Client: The target is an archaeal NusA-like transcription termination signal-binding factor, and the binder is a 73-residue minibinder.

Target sequence: MAKTIDMQFMRYINLFEKISRVSTTNCFIYNNTIFFAVPKLLVSQAIGPGASNVKRMSETLRKKIKVIIMPNDEKGMKKFVEEIVDPIQINTLELKDGVVFISADRQAKAMLIGRNRVREQELIDILSKTFKIRDLKIG

Starting design: MPELFEELEELFDWLLNMPNISPRFRRFLEREKAEYRRVYKRAKRKGGKATPRELRILEEIAKRVVERVRSGQ

Here is the predicted structure of the unmutated complex.
Amino acid sequence: MAKTIDMQFMRYINLFEKISRVSTTNCFIYNNTIFFAVPKLLVSQAIGPGASNVKRMSETLRKKIKVIIMPNDEKGMKKFVEEIVDPIQINTLELKDGVVFISADRQAKAMLIGRNRVREQELIDILSKTFKIRDLKIG
Amino acid sequence: MPELFEELEELFDWLLNMPNISPRFRRFLEREKAEYRRVYKRAKRKGGKATPRELRILEEIAKRVVERVRSGQ
Repeated sequence: MAKTIDMQFMRYINLFEKISRVSTTNCFIYNNTIFFAVPKLLVSQAIGPGASNVKRMSETLRKKIKVIIMPNDEKGMKKFVEEIVDPIQINTLELKDGVVFISADRQAKAMLIGRNRVREQELIDILSKTFKIRDLKIG
Repeated sequence: MPELFEELEELFDWLLNMPNISPRFRRFLEREKAEYRRVYKRAKRKGGKATPRELRILEEIAKRVVERVRSGQ
């Protein structure tokens, strides 16, 4: 049910705050990894010394955890996407008329789309929520 | 203008807009933000240039705020 998914994200967010002492509601999943986005100056705090906070969350949730920088505007979009899709490399990212255009080499493009276009849909969902875009085109 | 100005602006906006921040933590943030704003204004009047002393002041503000967050405000 949709409520079960909402409760799961609330669990992730609450655990993140408890362990790291950093509050955020920007939490999403990409390629089976849970991401938490926080202001740049809080990234180190959120990760913890020797990645201790991330390790603890990963062990508790039995999932990969990454902390990334919360983008403020469109200037941060390329870096934000690069952190999400790492280690897949993209060549360019442009925003035109509410549509994001990503260019990538042939193999990277296939990985960004993913089987049954699952990775592409995940990225569309994340970017739509974060930047209020209409669509994503990977070329 | 040094990147730290934008980073501190983002941090203050984030923290001051959190739900349920305590009055004590809000007062702390407001005091630190006021000092940050004074340094920002001086640098802006100089065409976006900050002196080494001003950069150290900004770094100390960042350290105090991050430490307060870590310690549980």

How does the binder sit?

Consultant: All structures and binding effects here are computed, and none has been checked by experiment. On the binder's first helix, Leu4, Glu7, Leu8 and Leu11 lie against target Leu41, with Leu11 also reaching Leu42. Binder Glu3 and Glu7 form salt bridges with target Lys40, and Glu10 hydrogen-bonds to target Asn72. Binder Trp14 rests on target Thr24, Pro39 and Met70 and hydrogen-bonds to the Ser23 backbone. From the third helix, Val69 meets target Leu42 and Arg70 meets target Gln45.

Client: What does the binder mutation Trp14Val do?

Consultant: Predicted affinity is lower. The mutant has no reliable docked arrangement, probably because valine is too small to cover the surface under the tryptophan ring.

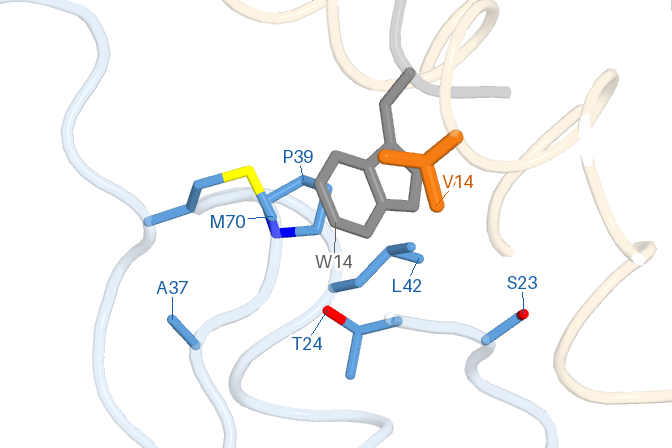
Trp14Val near target Ser23, Thr24, Pro39 and Met70, with the old side chain gray, the new one orange and target residues blue. Only one of the repeated predictions is pictured each time, with dashes for its possible hydrogen bonds; the text counts only contacts that most of the models share.

Client: And Glu9Lys?

Consultant: It outperforms the start by a wide margin in silico and becomes the running best. Neither side chain at this first-helix position keeps contact with the target. Binder Trp14 gains packing on target Val38, but the contacts don't explain so large an effect.

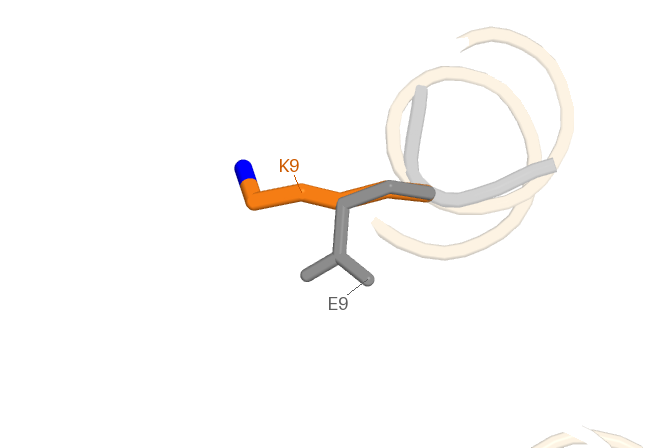
Glu9Lys, with no target residue close enough to be drawn.

Client: With Lys9 carried forward, what about Leu15Asp?

Consultant: It is predicted to be strongly deleterious, and the binder has no dependable placement. Leu15 only grazes target Leu42, so it may matter more for the binder's own packing, which a charged, helix-unfriendly aspartate could upset.

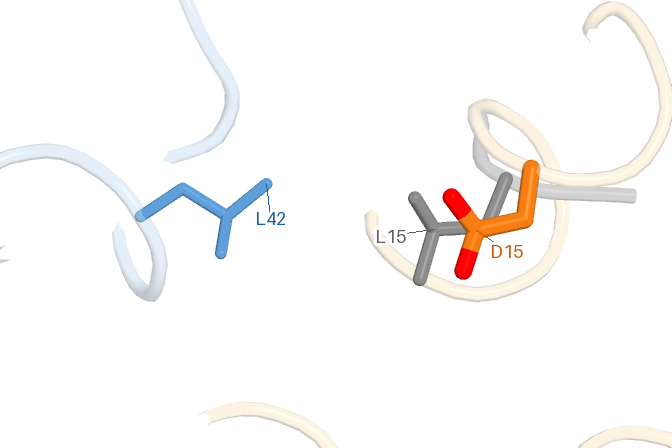
Leu15Asp near target Leu42.

Client: Val69Ala?

Consultant: Predicted affinity is much lower. Valine sits against target Leu42, whereas alanine only brushes target Arg21. Trimming the side chain apparently costs the third helix a hydrophobic foothold.

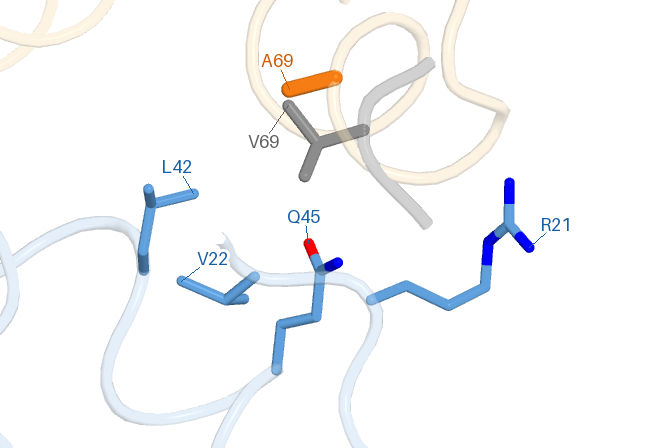
Val69Ala near target Arg21, Leu42 and Gln45.

Client: How does Leu11Glu fare?

Consultant: It underperforms badly in silico, with no trustworthy binding position. In the running best, Leu11 nestles against target Pro39, Leu41 and Leu42. Burying a carboxylate among those nonpolar side chains is likely to be costly.

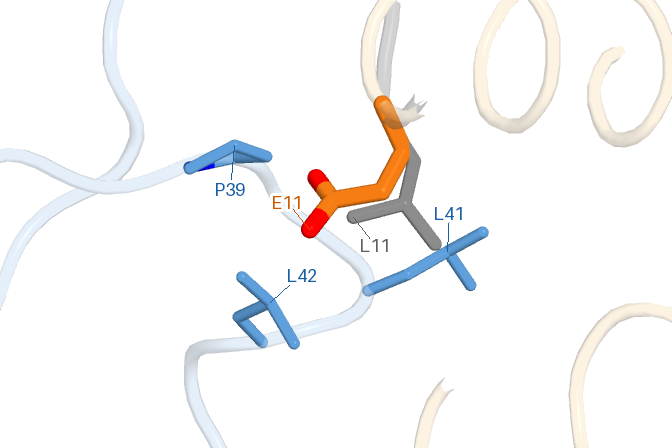
Leu11Glu laid onto the earlier design's pose, near target Pro39, Leu41 and Leu42.

Client: What about Val66Leu/Gly72Asp?

Consultant: The pair is predicted to be strongly deleterious. In the third helix, position 66 trades target Gln45 for Leu41, while binder loop residue 72 still only skims target Arg21. Binder Leu4, Leu11 and Val69 lose their hold on target Leu41, Pro39 and Leu42, respectively. That suggests a shifted interface, though neither mutation can be singled out.

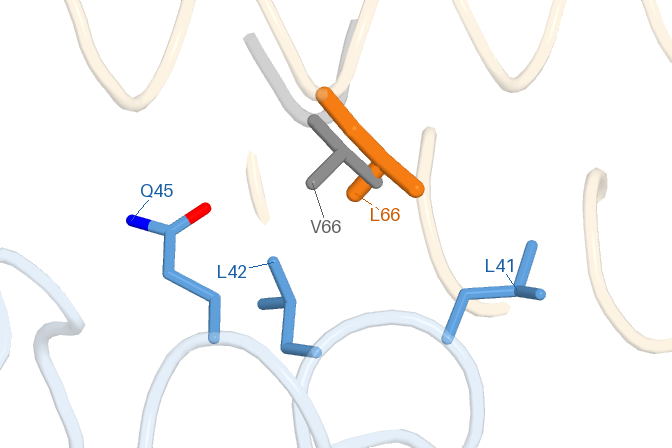
Val66Leu near target Leu41, Leu42 and Gln45.

Client: Val69Thr?

Consultant: Predicted affinity is lower. Threonine has valine's shape but replaces a methyl with a hydroxyl. It gives up target Leu42 for glancing contact with Arg21 and Gln45, suggesting that nonpolar character matters here as well as size.

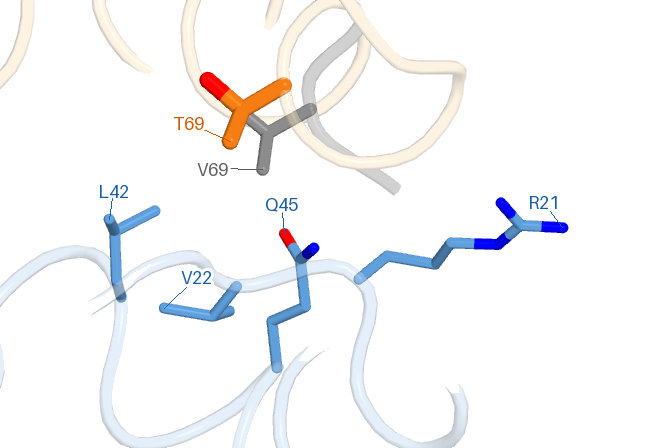
Val69Thr near target Arg21, Leu42 and Gln45.

Client: And Glu7Ile/Trp14Ala?

Consultant: This mutant falls far short of the running best in silico, and its docking is uncertain. It removes both the carboxylate that pairs with target Lys40 and the ring that covers Thr24, Val38, Pro39 and Met70. Either loss could contribute.

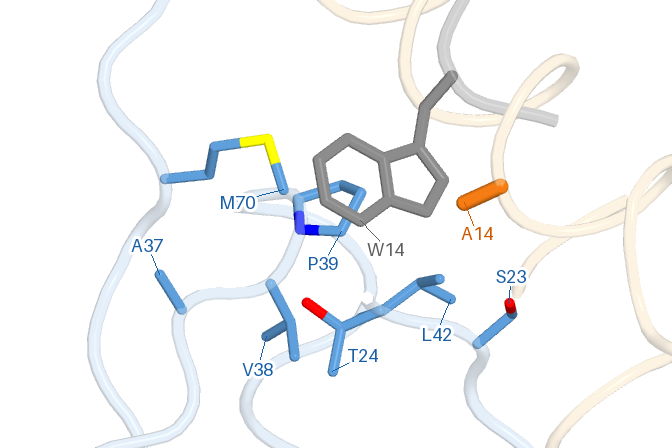
Trp14Ala near target Ser23, Thr24, Val38, Pro39 and Met70.

Client: What happens with Val66Gln/Gly72Tyr?

Consultant: It is predicted to be deleterious. Gln66 hydrogen-bonds to the backbone of target Leu41 in place of valine's contact with Gln45. Tyr72 finds no lasting partner, where glycine lightly touched target Arg21. The new bond seems insufficient to offset the pair's costs.

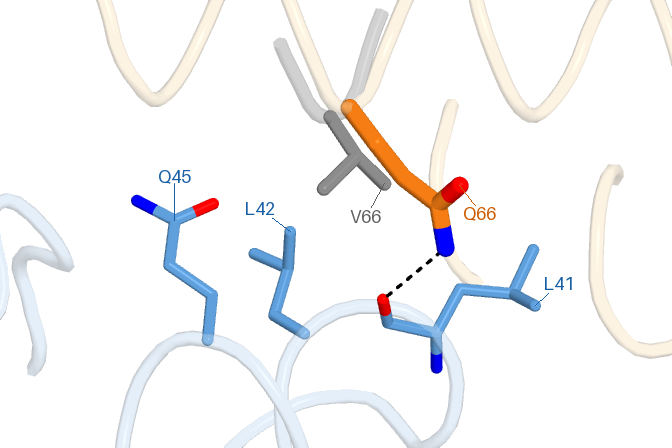
Val66Gln near target Leu41, Leu42 and Gln45.

Client: Leu15Val/Arg70Glu?

Consultant: Predicted affinity is far lower. Val15 no longer reaches target Leu42. Glu70 stays against target Gln45 and adds a backbone hydrogen bond with Arg21, but binder Leu4 comes off target Leu41 and Leu11 off Pro39. The lost packing may outweigh the bond, whichever mutation causes it.

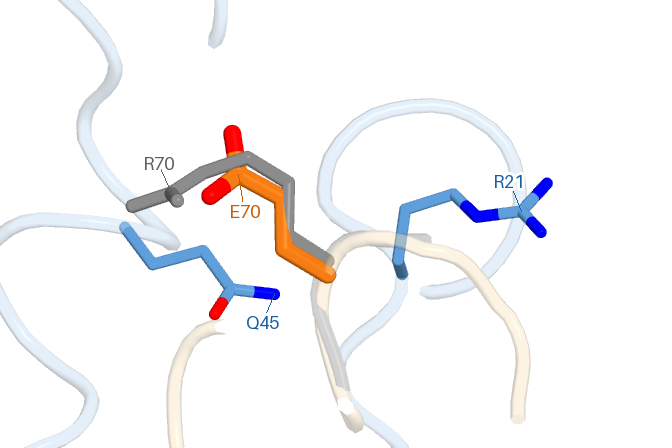
Arg70Glu near target Arg21 and Gln45.

Client: How about Glu10Gln/Val66Ile?

Consultant: The pair is predicted to be beneficial and becomes the running best. Gln10 keeps glutamate's contact and hydrogen bond with target Asn72, and adds packing on Pro39 and hydrogen bonds to the backbones of Lys40 and Met70. An amide can donate as well as accept hydrogen bonds, which plausibly suits this spot. Ile66 lies against target Leu41 instead of Gln45, a hydrophobic match. Their separate contributions are unknown.

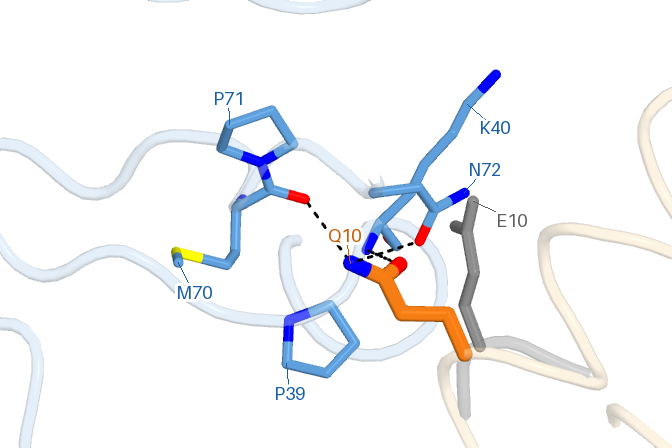
Glu10Gln near target Pro39, Lys40, Met70 and Asn72.

Client: Building on Lys9, Gln10 and Ile66, what does Leu4Phe/Arg70Leu do?

Consultant: It underperforms in silico. Phe4 still meets target Leu41 and Leu70 still meets target Gln45, so the contacts leave the result unexplained.

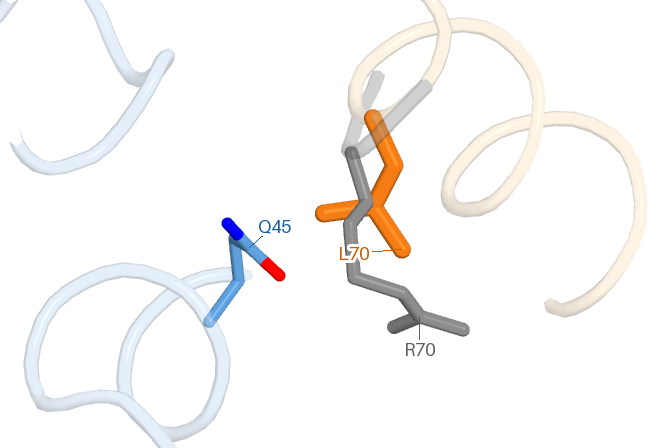
Arg70Leu near target Gln45.

Client: Val69Ala/Gly72Ala?

Consultant: Predicted affinity is lower. Ala69 again leaves target Leu42 and just skims Arg21, while Ala72 loses glycine's faint contact with Arg21. Elsewhere, binder Glu3 gains a salt bridge to target Lys40, Ile66 reaches Leu42, and Gln73 settles against Arg21. These may cushion the loss, but the background also differs from that of the single Val69Ala mutant, so Ala72 cannot be credited.

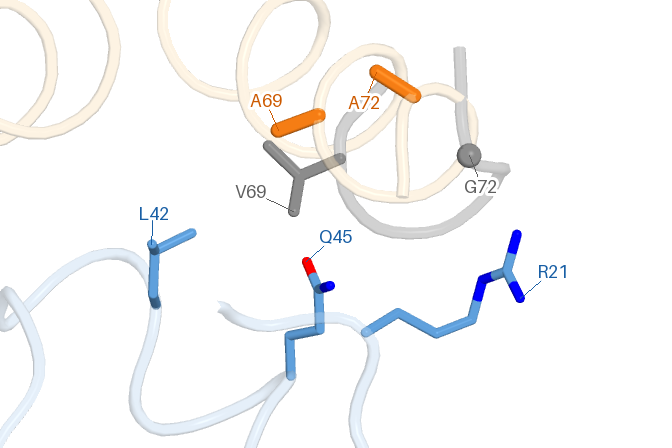
Val69Ala/Gly72Ala near target Arg21, Leu42 and Gln45.

Client: And Val69Glu?

Consultant: It is predicted to be deleterious. Glutamate exchanges the packing on target Leu42 for a hydrogen bond to Gln45. Binder Glu6 gains a bond to target Asn72, but Leu4 leaves target Leu41. Polar gains appear not to repay the hydrophobic losses.

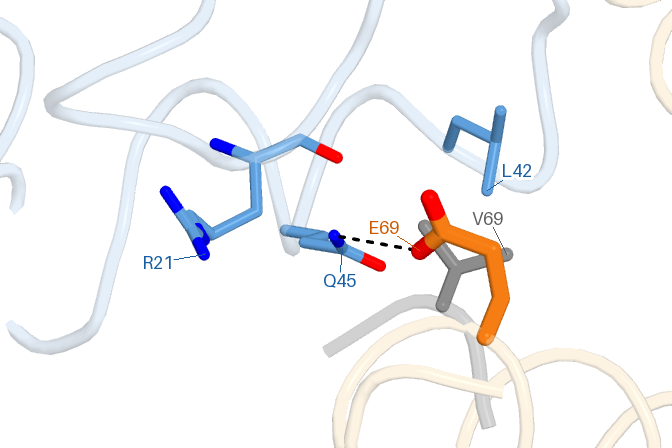
Val69Glu near target Arg21, Leu42 and Gln45.

Client: What about Glu3His/Leu8Gln?

Consultant: This mutant underperforms markedly in silico. His3 loses what is only a marginal contact between Glu3 and target Lys40 in the running best. Gln8 still touches target Leu41, but binder Leu4 no longer does. A polar amide may weaken the leucine cluster, though His3 could share the blame.

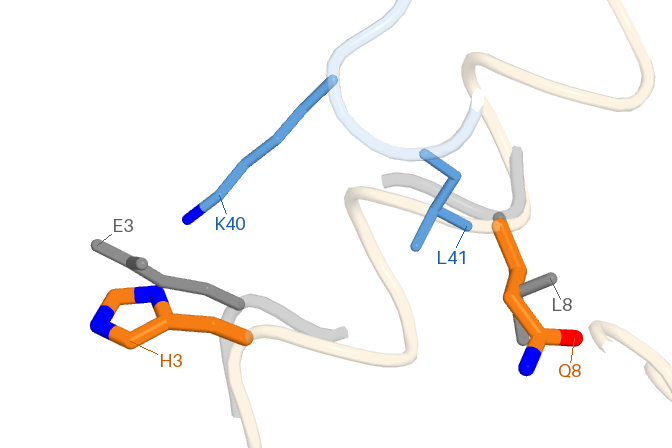
Glu3His/Leu8Gln near target Lys40 and Leu41.

Client: Trp14Ser?

Consultant: Predicted affinity is much lower. Serine still bonds to the target's Ser23 backbone and touches Pro39, but it leaves Thr24, Val38 and Met70. Binder Gln10 shifts its packing from target Asn72 to Met70, and Leu4 loses target Leu41. The hydrogen bond seemingly cannot stand in for the ring's coverage.

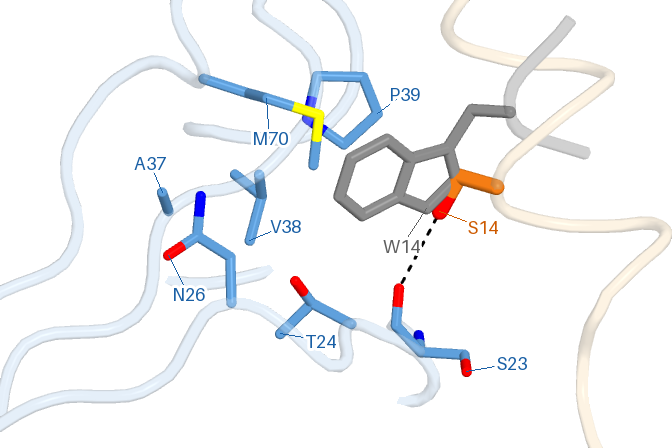
Trp14Ser near target Ser23, Thr24, Val38, Pro39 and Met70.

Client: Arg70Lys?

Consultant: It is predicted to be neutral, and the running best keeps arginine. Both side chains are long and positively charged, and both rest on target Gln45, so the guanidinium group itself appears dispensable.

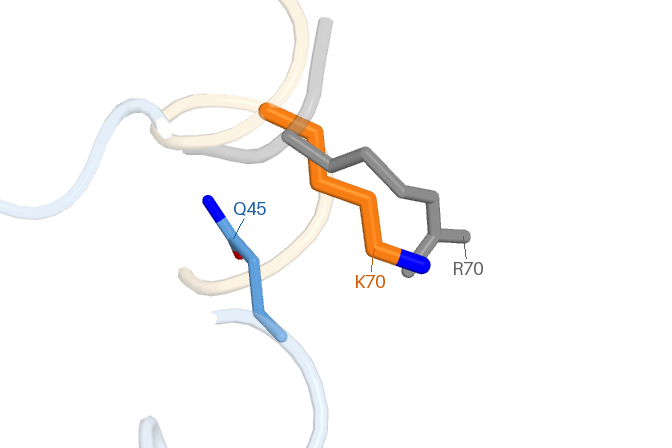
Arg70Lys near target Gln45.

Client: How does Trp14Phe compare?

Consultant: It performs about equally in silico, and tryptophan stays. Phenylalanine lacks the bond to target Ser23 and the Val38 contact, but keeps Thr24, Pro39 and Met70 and also lies against Val22, Ser23 and Leu42. Together with the valine and serine results, this suggests that aromatic bulk matters more than the hydrogen bond.

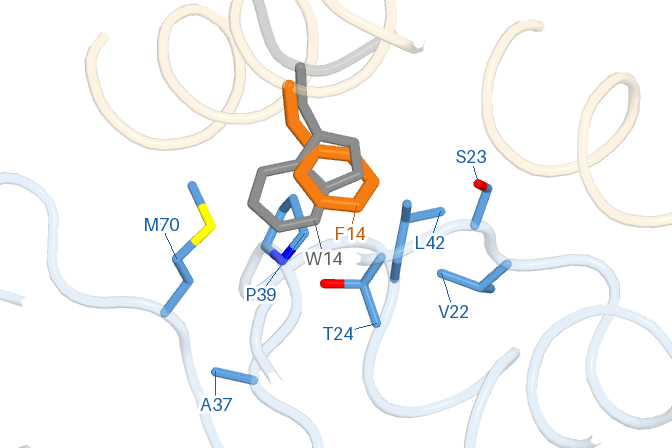
Trp14Phe near target Val22, Ser23, Thr24, Pro39, Leu42 and Met70.

Client: And Glu7Arg?

Consultant: It is predicted to be strongly deleterious. Arginine still lies along target Lys40 and Leu41, but a positive charge beside Lys40 now replaces the salt bridge. Binder Glu3 pairs with Lys40 and Glu6 bonds to target Asn72, apparently without making up for the repulsion.

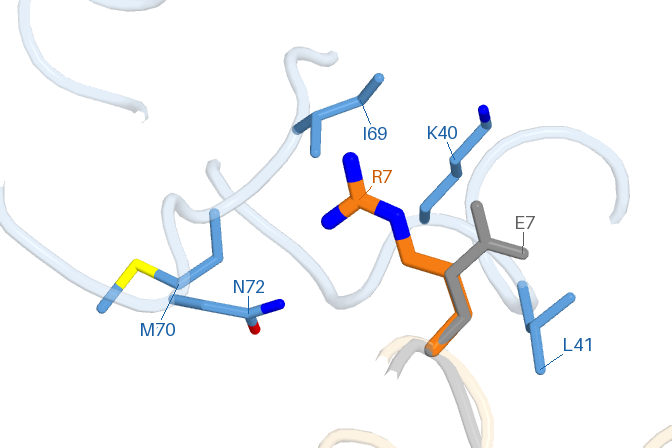
Glu7Arg near target Lys40, Leu41, Met70 and Asn72.

Client: Which design is best overall?

Consultant: Glu9Lys/Glu10Gln/Val66Ile, which far outperforms the start in silico and has a confidently modelled interface.

Final design: MPELFEELKQLFDWLLNMPNISPRFRRFLEREKAEYRRVYKRAKRKGGKATPRELRILEEIAKRVIERVRSGQ

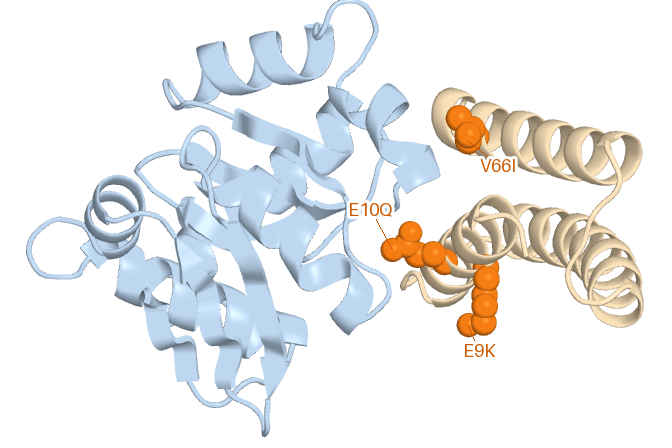
The final complex, with the target pale blue, the binder pale orange and side chains that differ from the start as orange spheres.

Client: So what does this target want from a binder?

Consultant: The predictions favor hydrophobic cover for target Leu41 and Leu42, supplied by binder Leu4, Leu8, Leu11, Ile66 and Val69. They favor an aromatic ring at binder position 14, either tryptophan or phenylalanine, over target Thr24, Pro39 and Met70, and an acidic residue at position 7 facing target Lys40. Gln10 adds hydrogen bonds to the target backbone, although its predicted benefit is seen only together with Ile66. Arginine or lysine serves at position 70, and lysine is preferred to glutamate at position 9 for reasons the contacts don't reveal.

They disfavor small side chains at binder position 14, a positive charge at 7, acidic residues at 11 or 15, and smaller or polar replacements for Val69. In these models, a new hydrogen bond generally does not make up for lost packing on the target's leucines.